An aspartate on a helix of the target, a DUF982 domain-containing protein from the Rhizobium/Agrobacterium group, anchors the site where a nanobody is modelled to sit.

The target sequence is: MSISWNIPVELQFPSSGRVSVSGPQEALDYLLAIWPTEDGELYMKCKAACMEALEGVTPVEEARTIFQSAAAEVGIGLGPNQVRPS

The starting nanobody is: QVQLQESGGGLVQPGGSLRLSCAASGRISNVFLMSWFRQAPGKEREFVATAAFFTGRNFYADSVQGRFTVSRDNAKNTVYLQMNSLKPEDTAVYYCAIIVRVRLGEIPQYWGQGTQVTVSS

A model of the two together, with the target as the first chain:
Amino acid sequence: MSISWNIPVELQFPSSGRVSVSGPQEALDYLLAIWPTEDGELYMKCKAACMEALEGVTPVEEARTIFQSAAAEVGIGLGPNQVRPS
Amino acid sequence: QVQLQESGGGLVQPGGSLRLSCAASGRISNVFLMSWFRQAPGKEREFVATAAFFTGRNFYADSVQGRFTVSRDNAKNTVYLQMNSLKPEDTAVYYCAIIVRVRLGEIPQYWGQGTQVTVSS
């Protein structure tokens, strides 16, 4: 991969299951293809941040932080506050 | 400027197959998604399939899963839709769509003119 995050972001999509997203390029694939909403505030911010990271305008790890927030906005993130079912 | 040309549509009997093609030309630097949509008369345009560039994953509408296969040839900026086991419900105008990067901060979506697929006895 030409641009990657130090730690991938883990997501749980309702239809596609668990995926591991390694950077802003892969994030754009998911944001553009199967993201659960197209009108979230953080969704819009995240698309911009990922594109800016690909262009070298924004640090790649900043885009990662925004991507985690966009995932939380739609309830697919595997963040530190989530409780896994037993 | 980006132009899309669909081809491969036509009339086919139920159970038959067609292969659609869509070639993108013009000023293209990066093609993120190459997708197919369709619109039947009196209905809203609906998603059919997409081929993602970075992950290499393909996504399908439930109504076509297992019957249609999307693929892309990145060297030719061309996306294909292999349609098998066609049903009358698949009758529609099929549109190619691509999402490209043209400049900093812009990822516009471009649409083809459409190709008619008719599934009838």

With both chains numbered sequentially, this aspartate is the target's D29, and it hydrogen bonds to the binder's CDR2. Beside it lie the target's Y30, L32, A33 and I34, while CDR3 reaches its M51 and E55. All structures and outcomes here are computed, and real binding may differ. Each mutant is made from, and compared with, the best design so far, called the parent.

The first mutant changes F to H at position 54 and R to L at position 57, in CDR2. F54 lies against the target's Q25 and D29, its backbone hydrogen bonding to D29, while R57 hydrogen bonds to the target's Y30. With both changes, the predicted hold on the target tightens greatly, and this mutant becomes the parent. H54 keeps only Q25, and L57 rests against the target's E26 and Y30. Leucine may suit the tyrosine ring and histidine the polar glutamine, although their contributions cannot be separated.

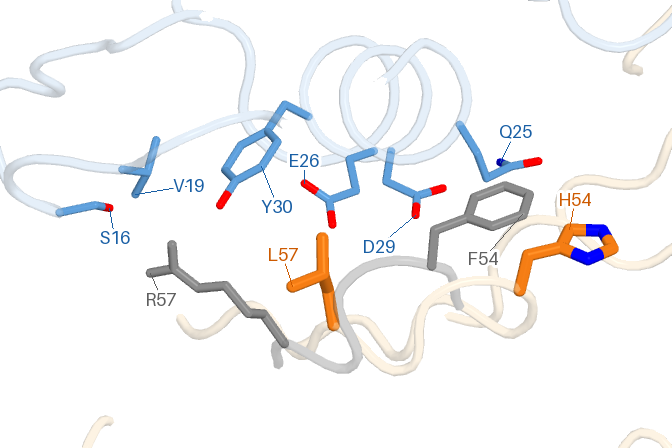
F to H at 54 and R to L at 57 near the target's Q25, E26, D29 and Y30, with old side chains gray, new ones orange and target residues blue. Only one of the repeated predictions is pictured each time, with dashes for its possible hydrogen bonds; the text follows the consensus of the predictions, so the two can differ.

Also in CDR2, T to D at position 55 is paired with F to I at position 59. T55 hydrogen bonds to the target's D29 and touches Q25 and E26; F59 covers the target's D29, Y30, A33 and I34. These changes are predicted to hurt binding severely, and no reliable pose emerges. An aspartate could be repelled by the acidic E26 and D29, and isoleucine may be too small to replace the ring.

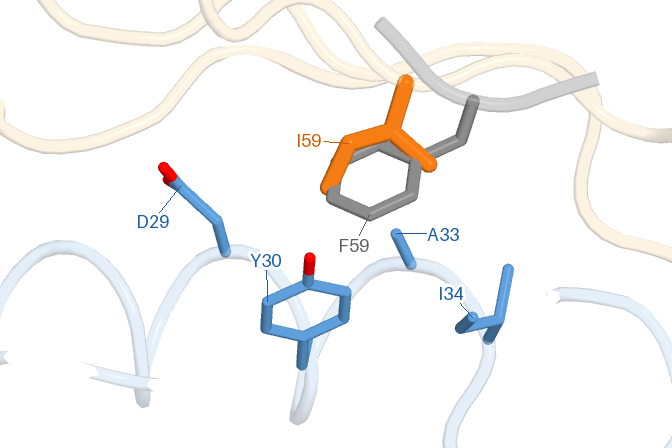
F to I at 59, with the target's D29, Y30, A33 and I34.

The next mutant combines L to N at position 33, in CDR1, with T to H at position 55. L33 sits against the target's D29, L32 and A33, and T55 bonds to D29. If both are made, the binder is expected to bind far worse, and its placement becomes uncertain. Asparagine brings a polar amide to a largely nonpolar patch, while histidine may not reproduce the short hydroxyl's bond.

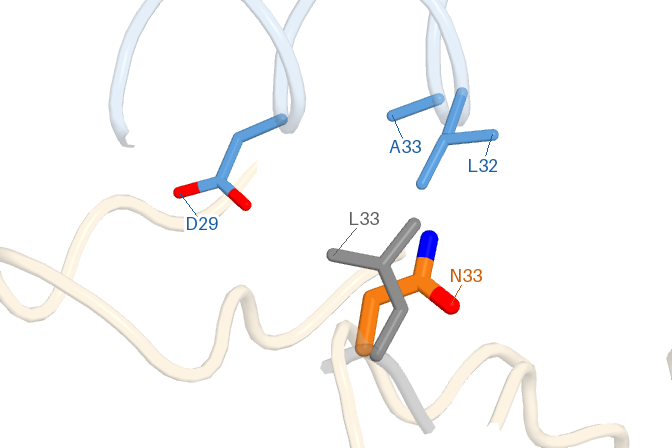
L to N at 33, laid onto the parent's pose, with the target's D29, L32 and A33.

F to L at position 32, in CDR1, accompanies I to D at position 107, in CDR3. F32 touches the target's L28, and I107 the target's L32 and M51. Predicted binding deteriorates. The new leucine only grazes the target's L32, D107 forms a salt bridge with the target's K47, and the binder's I99 loses the target's L32. An exposed ion pair is probably poor compensation for hydrophobic contact.

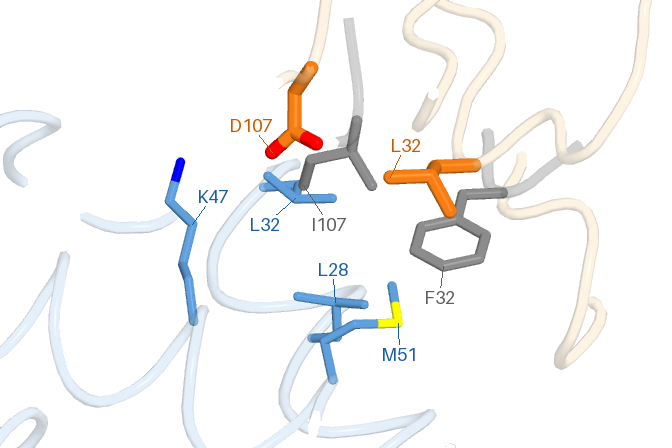
F to L at 32 and I to D at 107, with the target's L28, L32, K47 and M51.

Another mutant carries A to G at position 52, in CDR2, and G to E at position 105, in CDR3. A52 rests against the target's D29, while G105 skims the target's M51. Following these changes, the modelled complex is much less stable and has no dependable arrangement. Removing a methyl group could leave a gap, and the added glutamate could be repelled by the target's nearby E52 and E55.

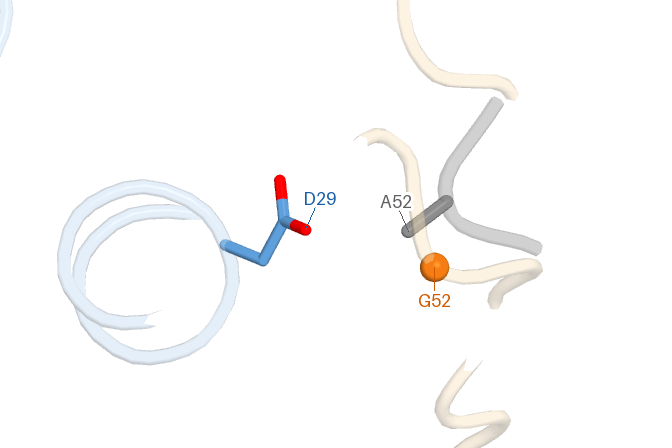
A to G at 52, laid onto the parent's pose, with the target's D29.

A to N at position 52 and H to Q at position 54 alter residues that meet the target's D29 and Q25, respectively. With these introduced, the computed affinity falls sharply, and the binder cannot be placed with confidence. Asparagine may be too large for the space beside D29, though the loss of histidine could also contribute.

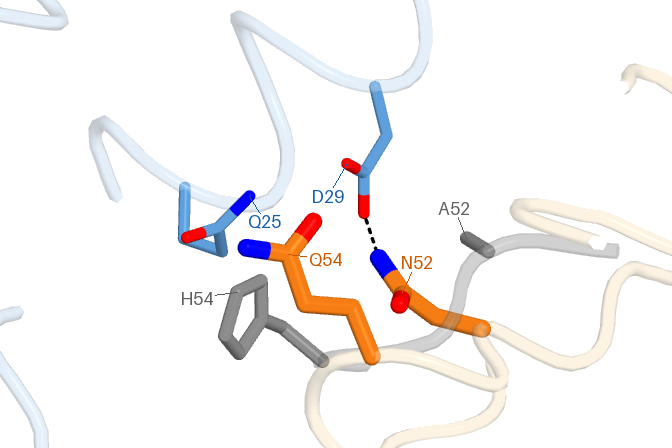
A to N at 52 and H to Q at 54, with the target's Q25 and D29.

L to A at position 33 comes with L to T at position 104, in CDR3. The former leucine contacts the target's D29, L32 and A33, the latter the target's E55. With both changes, the predicted hold loosens greatly, leaving the pose unresolved. Each shortens a hydrophobic side chain, so lost surface contact is a plausible cause.

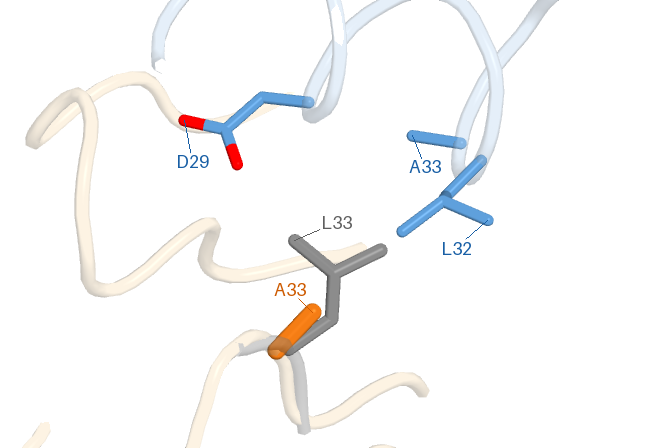
L to A at 33, laid onto the parent's pose, with the target's D29, L32 and A33.

M to R at position 34 changes a CDR1 residue that has no consistent contact with the target. The change is predicted to hurt binding. Arginine makes no lasting contact either, but the binder's I99 parts from the target's L32. This position usually faces a nanobody's core, where a charge could disturb the loops indirectly.

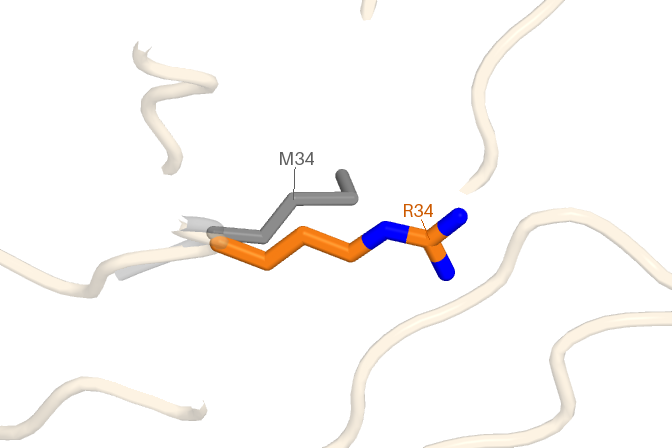
M to R at 34, with no target residue close enough to be drawn.

I to L at position 99 alters a CDR3 residue lying against the target's L32. If it is made, the binder is expected to bind about equally well, so the parent is retained. L99 meets that leucine only lightly, while the binder's F32 gains contact with it, perhaps making up the difference.

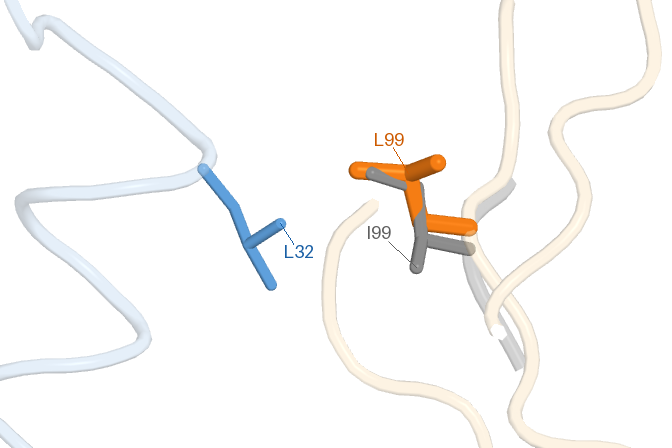
I to L at 99, with the target's L32.

L to K at position 33 replaces, on its own, the leucine facing the target's D29, L32 and A33. Predicted binding deteriorates drastically, and no credible pose remains. Although lysine might pair with D29, the position apparently needs a substantial nonpolar side chain, consistent with the asparagine and alanine mutants.

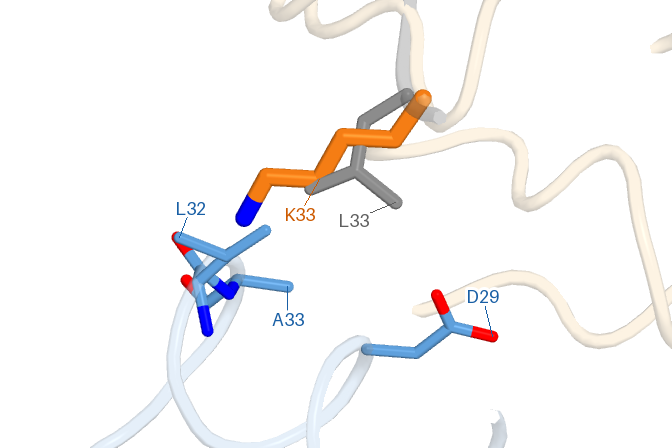
L to K at 33, laid onto the parent's pose, with the target's D29, L32 and A33.

F to L at position 32 is now paired with I to F at position 107. The original residues touch the target's L28 and its L32 and M51, respectively. Following these changes, the modelled complex is about equally stable, and neither is kept. The new leucine meets the target's L32, and F107 spans its L28, L32, K47 and M51. The contrast with the earlier pairing suggests that aspartate at 107 causes that mutant's loss.

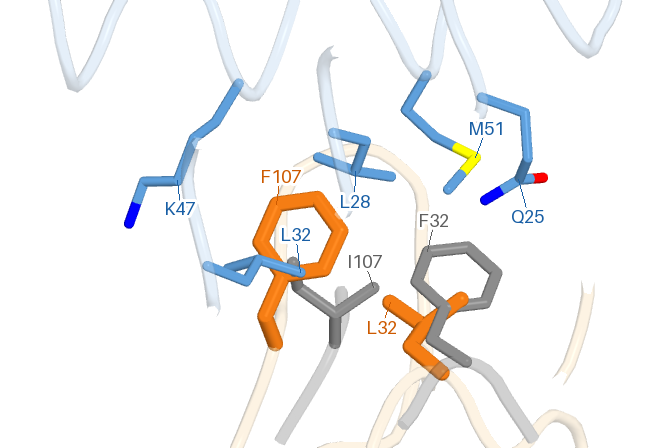
F to L at 32 and I to F at 107, with the target's Q25, L28, L32, K47 and M51.

F to I at position 32 replaces the ring that touches the target's L28. With it introduced, the computed affinity rises, and the mutant becomes the parent. I32 brushes the target's Q25, L28, D29 and L32. A compact, branched side chain may fit the helix more easily, but such light contacts do not fully explain the gain.

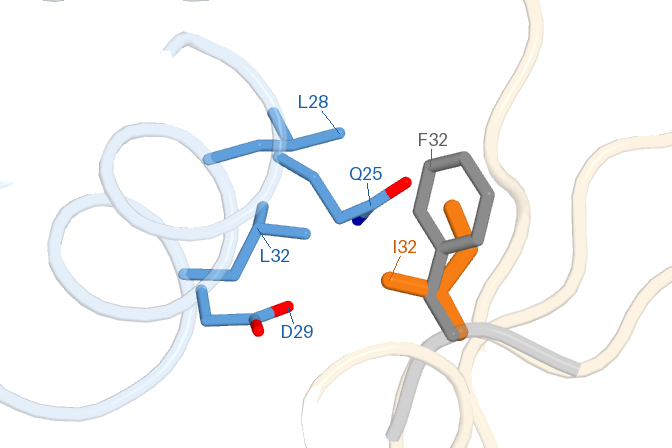
F to I at 32, with the target's Q25, L28, D29 and L32.

On this parent, I to F at position 107 is made alone, where isoleucine contacts the target's L32 and M51. With the change, the predicted hold loosens. F107 keeps both partners and adds the target's L28, and the binder's L104 reaches M51. The contacts offer no explanation for the loss, and show that touching more residues need not help.

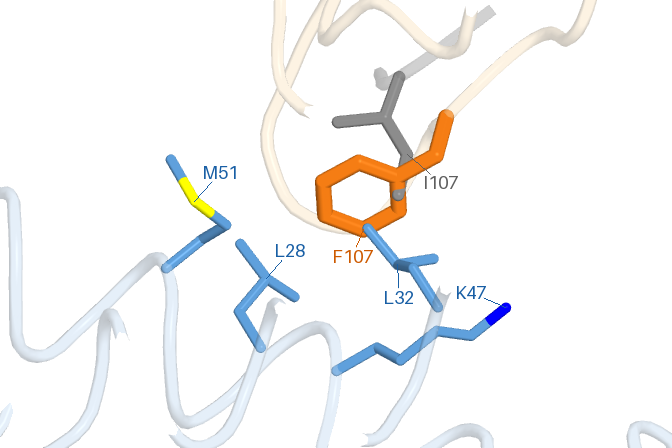
I to F at 107, with the target's L28, L32, K47 and M51.

T to V at position 50 joins F to T at position 59, both in CDR2. T50 touches the target's A33, and F59 covers its D29, Y30, A33 and I34. The pair is predicted to hurt binding badly, with no trustworthy pose. Since valine resembles threonine in shape, loss of the ring is the likelier cause, although F59 has not been changed alone.

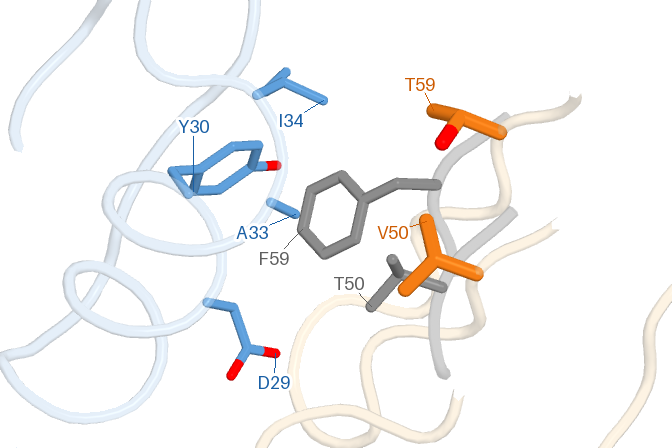
T to V at 50 and F to T at 59, with the target's D29, Y30, A33 and I34.

G to S at position 105 adds a side chain where glycine just reaches the target's M51. If it is made, the binder is expected to bind about equally well, and the parent stands. Serine is similarly marginal against M51, while the binder's I32 settles against the target's L32. This edge position seems to tolerate a small, neutral residue.

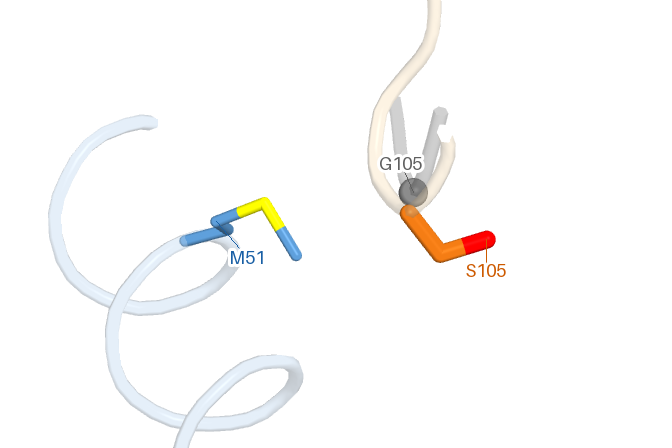
G to S at 105, with the target's M51.

T to G at position 50 removes the side chain touching the target's A33. Predicted binding remains comparable, and the change is not carried forward. Glycine makes no persistent contact, but in the binder's framework F47 reaches A33 and D62 meets the target's S15. The threonine therefore appears dispensable, perhaps because neighbours can compensate.

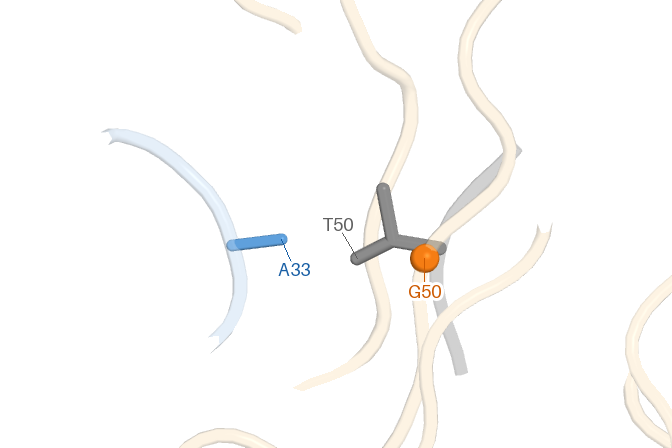
T to G at 50, with the target's A33.

R to Y at position 101, in CDR3, replaces an arginine that forms a salt bridge with the target's E55. Following the change, the modelled complex is more stable, and this mutant becomes the parent. Y101 hydrogen bonds to E55 and lies against both it and the target's M51, while the binder's L104 shifts from E55 to M51. Tyrosine probably succeeds by keeping a polar link to the glutamate while covering the methionine.

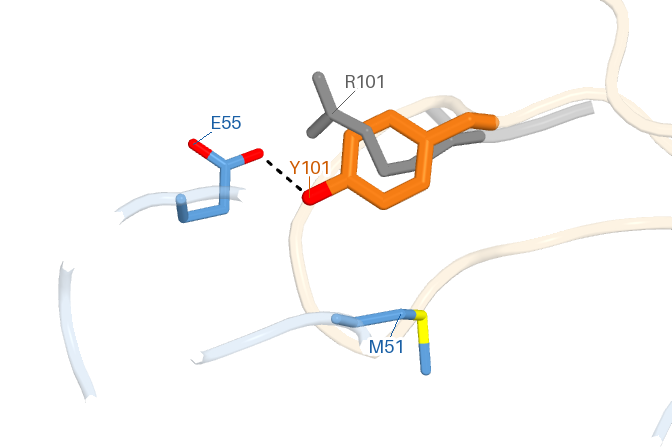
R to Y at 101, with the target's M51 and E55.

I to F at position 107 is next made alongside Y101, again replacing the isoleucine against the target's L32 and M51. With it introduced, the computed affinity holds roughly steady, and isoleucine is retained. The ring extends to the target's L28 and K47, but the binder's F47, T50 and Y101 lose close contact with the target's I34, A33 and E55, respectively. The gains may simply be offset elsewhere.

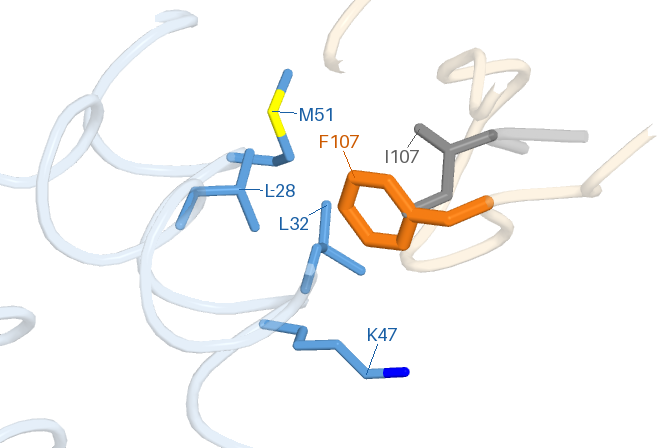
I to F at 107, with the target's L28, L32, K47 and M51.

A to G at position 52 removes, by itself, the methyl group against the target's D29. With this change, the predicted hold loosens greatly, and the pose becomes indeterminate. This alone could account for the earlier loss in combination with E105. Together with the asparagine mutant, it suggests that alanine fills a tight space or steadies the shape of CDR2.

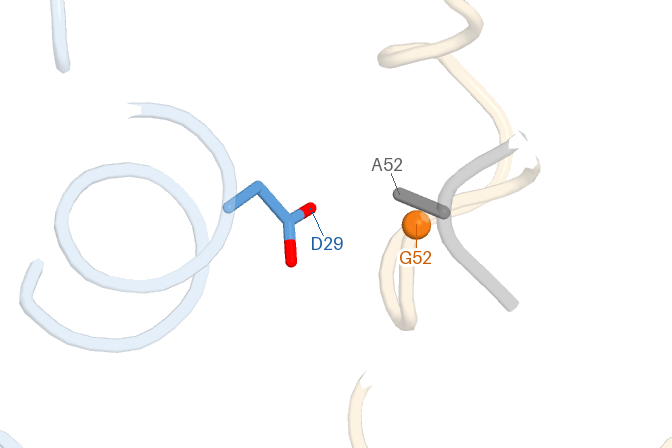
A to G at 52, with the target's D29.

The best design overall carries F to I at position 32, F to H at 54, R to L at 57 and R to Y at 101. It is predicted to bind far better than the starting nanobody, although its modelled interface is only moderately certain.

Its sequence is: QVQLQESGGGLVQPGGSLRLSCAASGRISNVILMSWFRQAPGKEREFVATAAFHTGLNFYADSVQGRFTVSRDNAKNTVYLQMNSLKPEDTAVYYCAIIVYVRLGEIPQYWGQGTQVTVSS

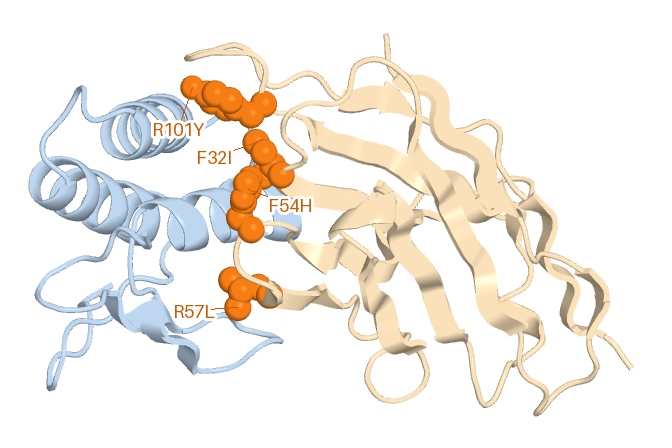
The whole final complex, with the target pale blue, the binder pale orange and side chains that differ from the start as orange spheres.

Against this target, the predictions favor close, largely uncharged coverage of the helix running from Q25 to I34. The clearest requirements in the binder are leucine at 33, against the target's L32 and A33, and alanine at 52, against its D29. Paired changes also support a hydrogen-bonding threonine at 55, an aromatic ring at 59, and histidine at 54 with leucine at 57. Around the target's L32, aliphatic residues are favored at binder positions 32, 99 and 107, and tyrosine at 101 serves the target's M51 and E55 together. Position 50 tolerates glycine and 105 serine. The predictions argue against charge at 33, 34 or 107, against shrinking 52 and probably enlarging it, and against expecting a salt bridge or a bulkier ring to improve on a well-fitted neutral side chain.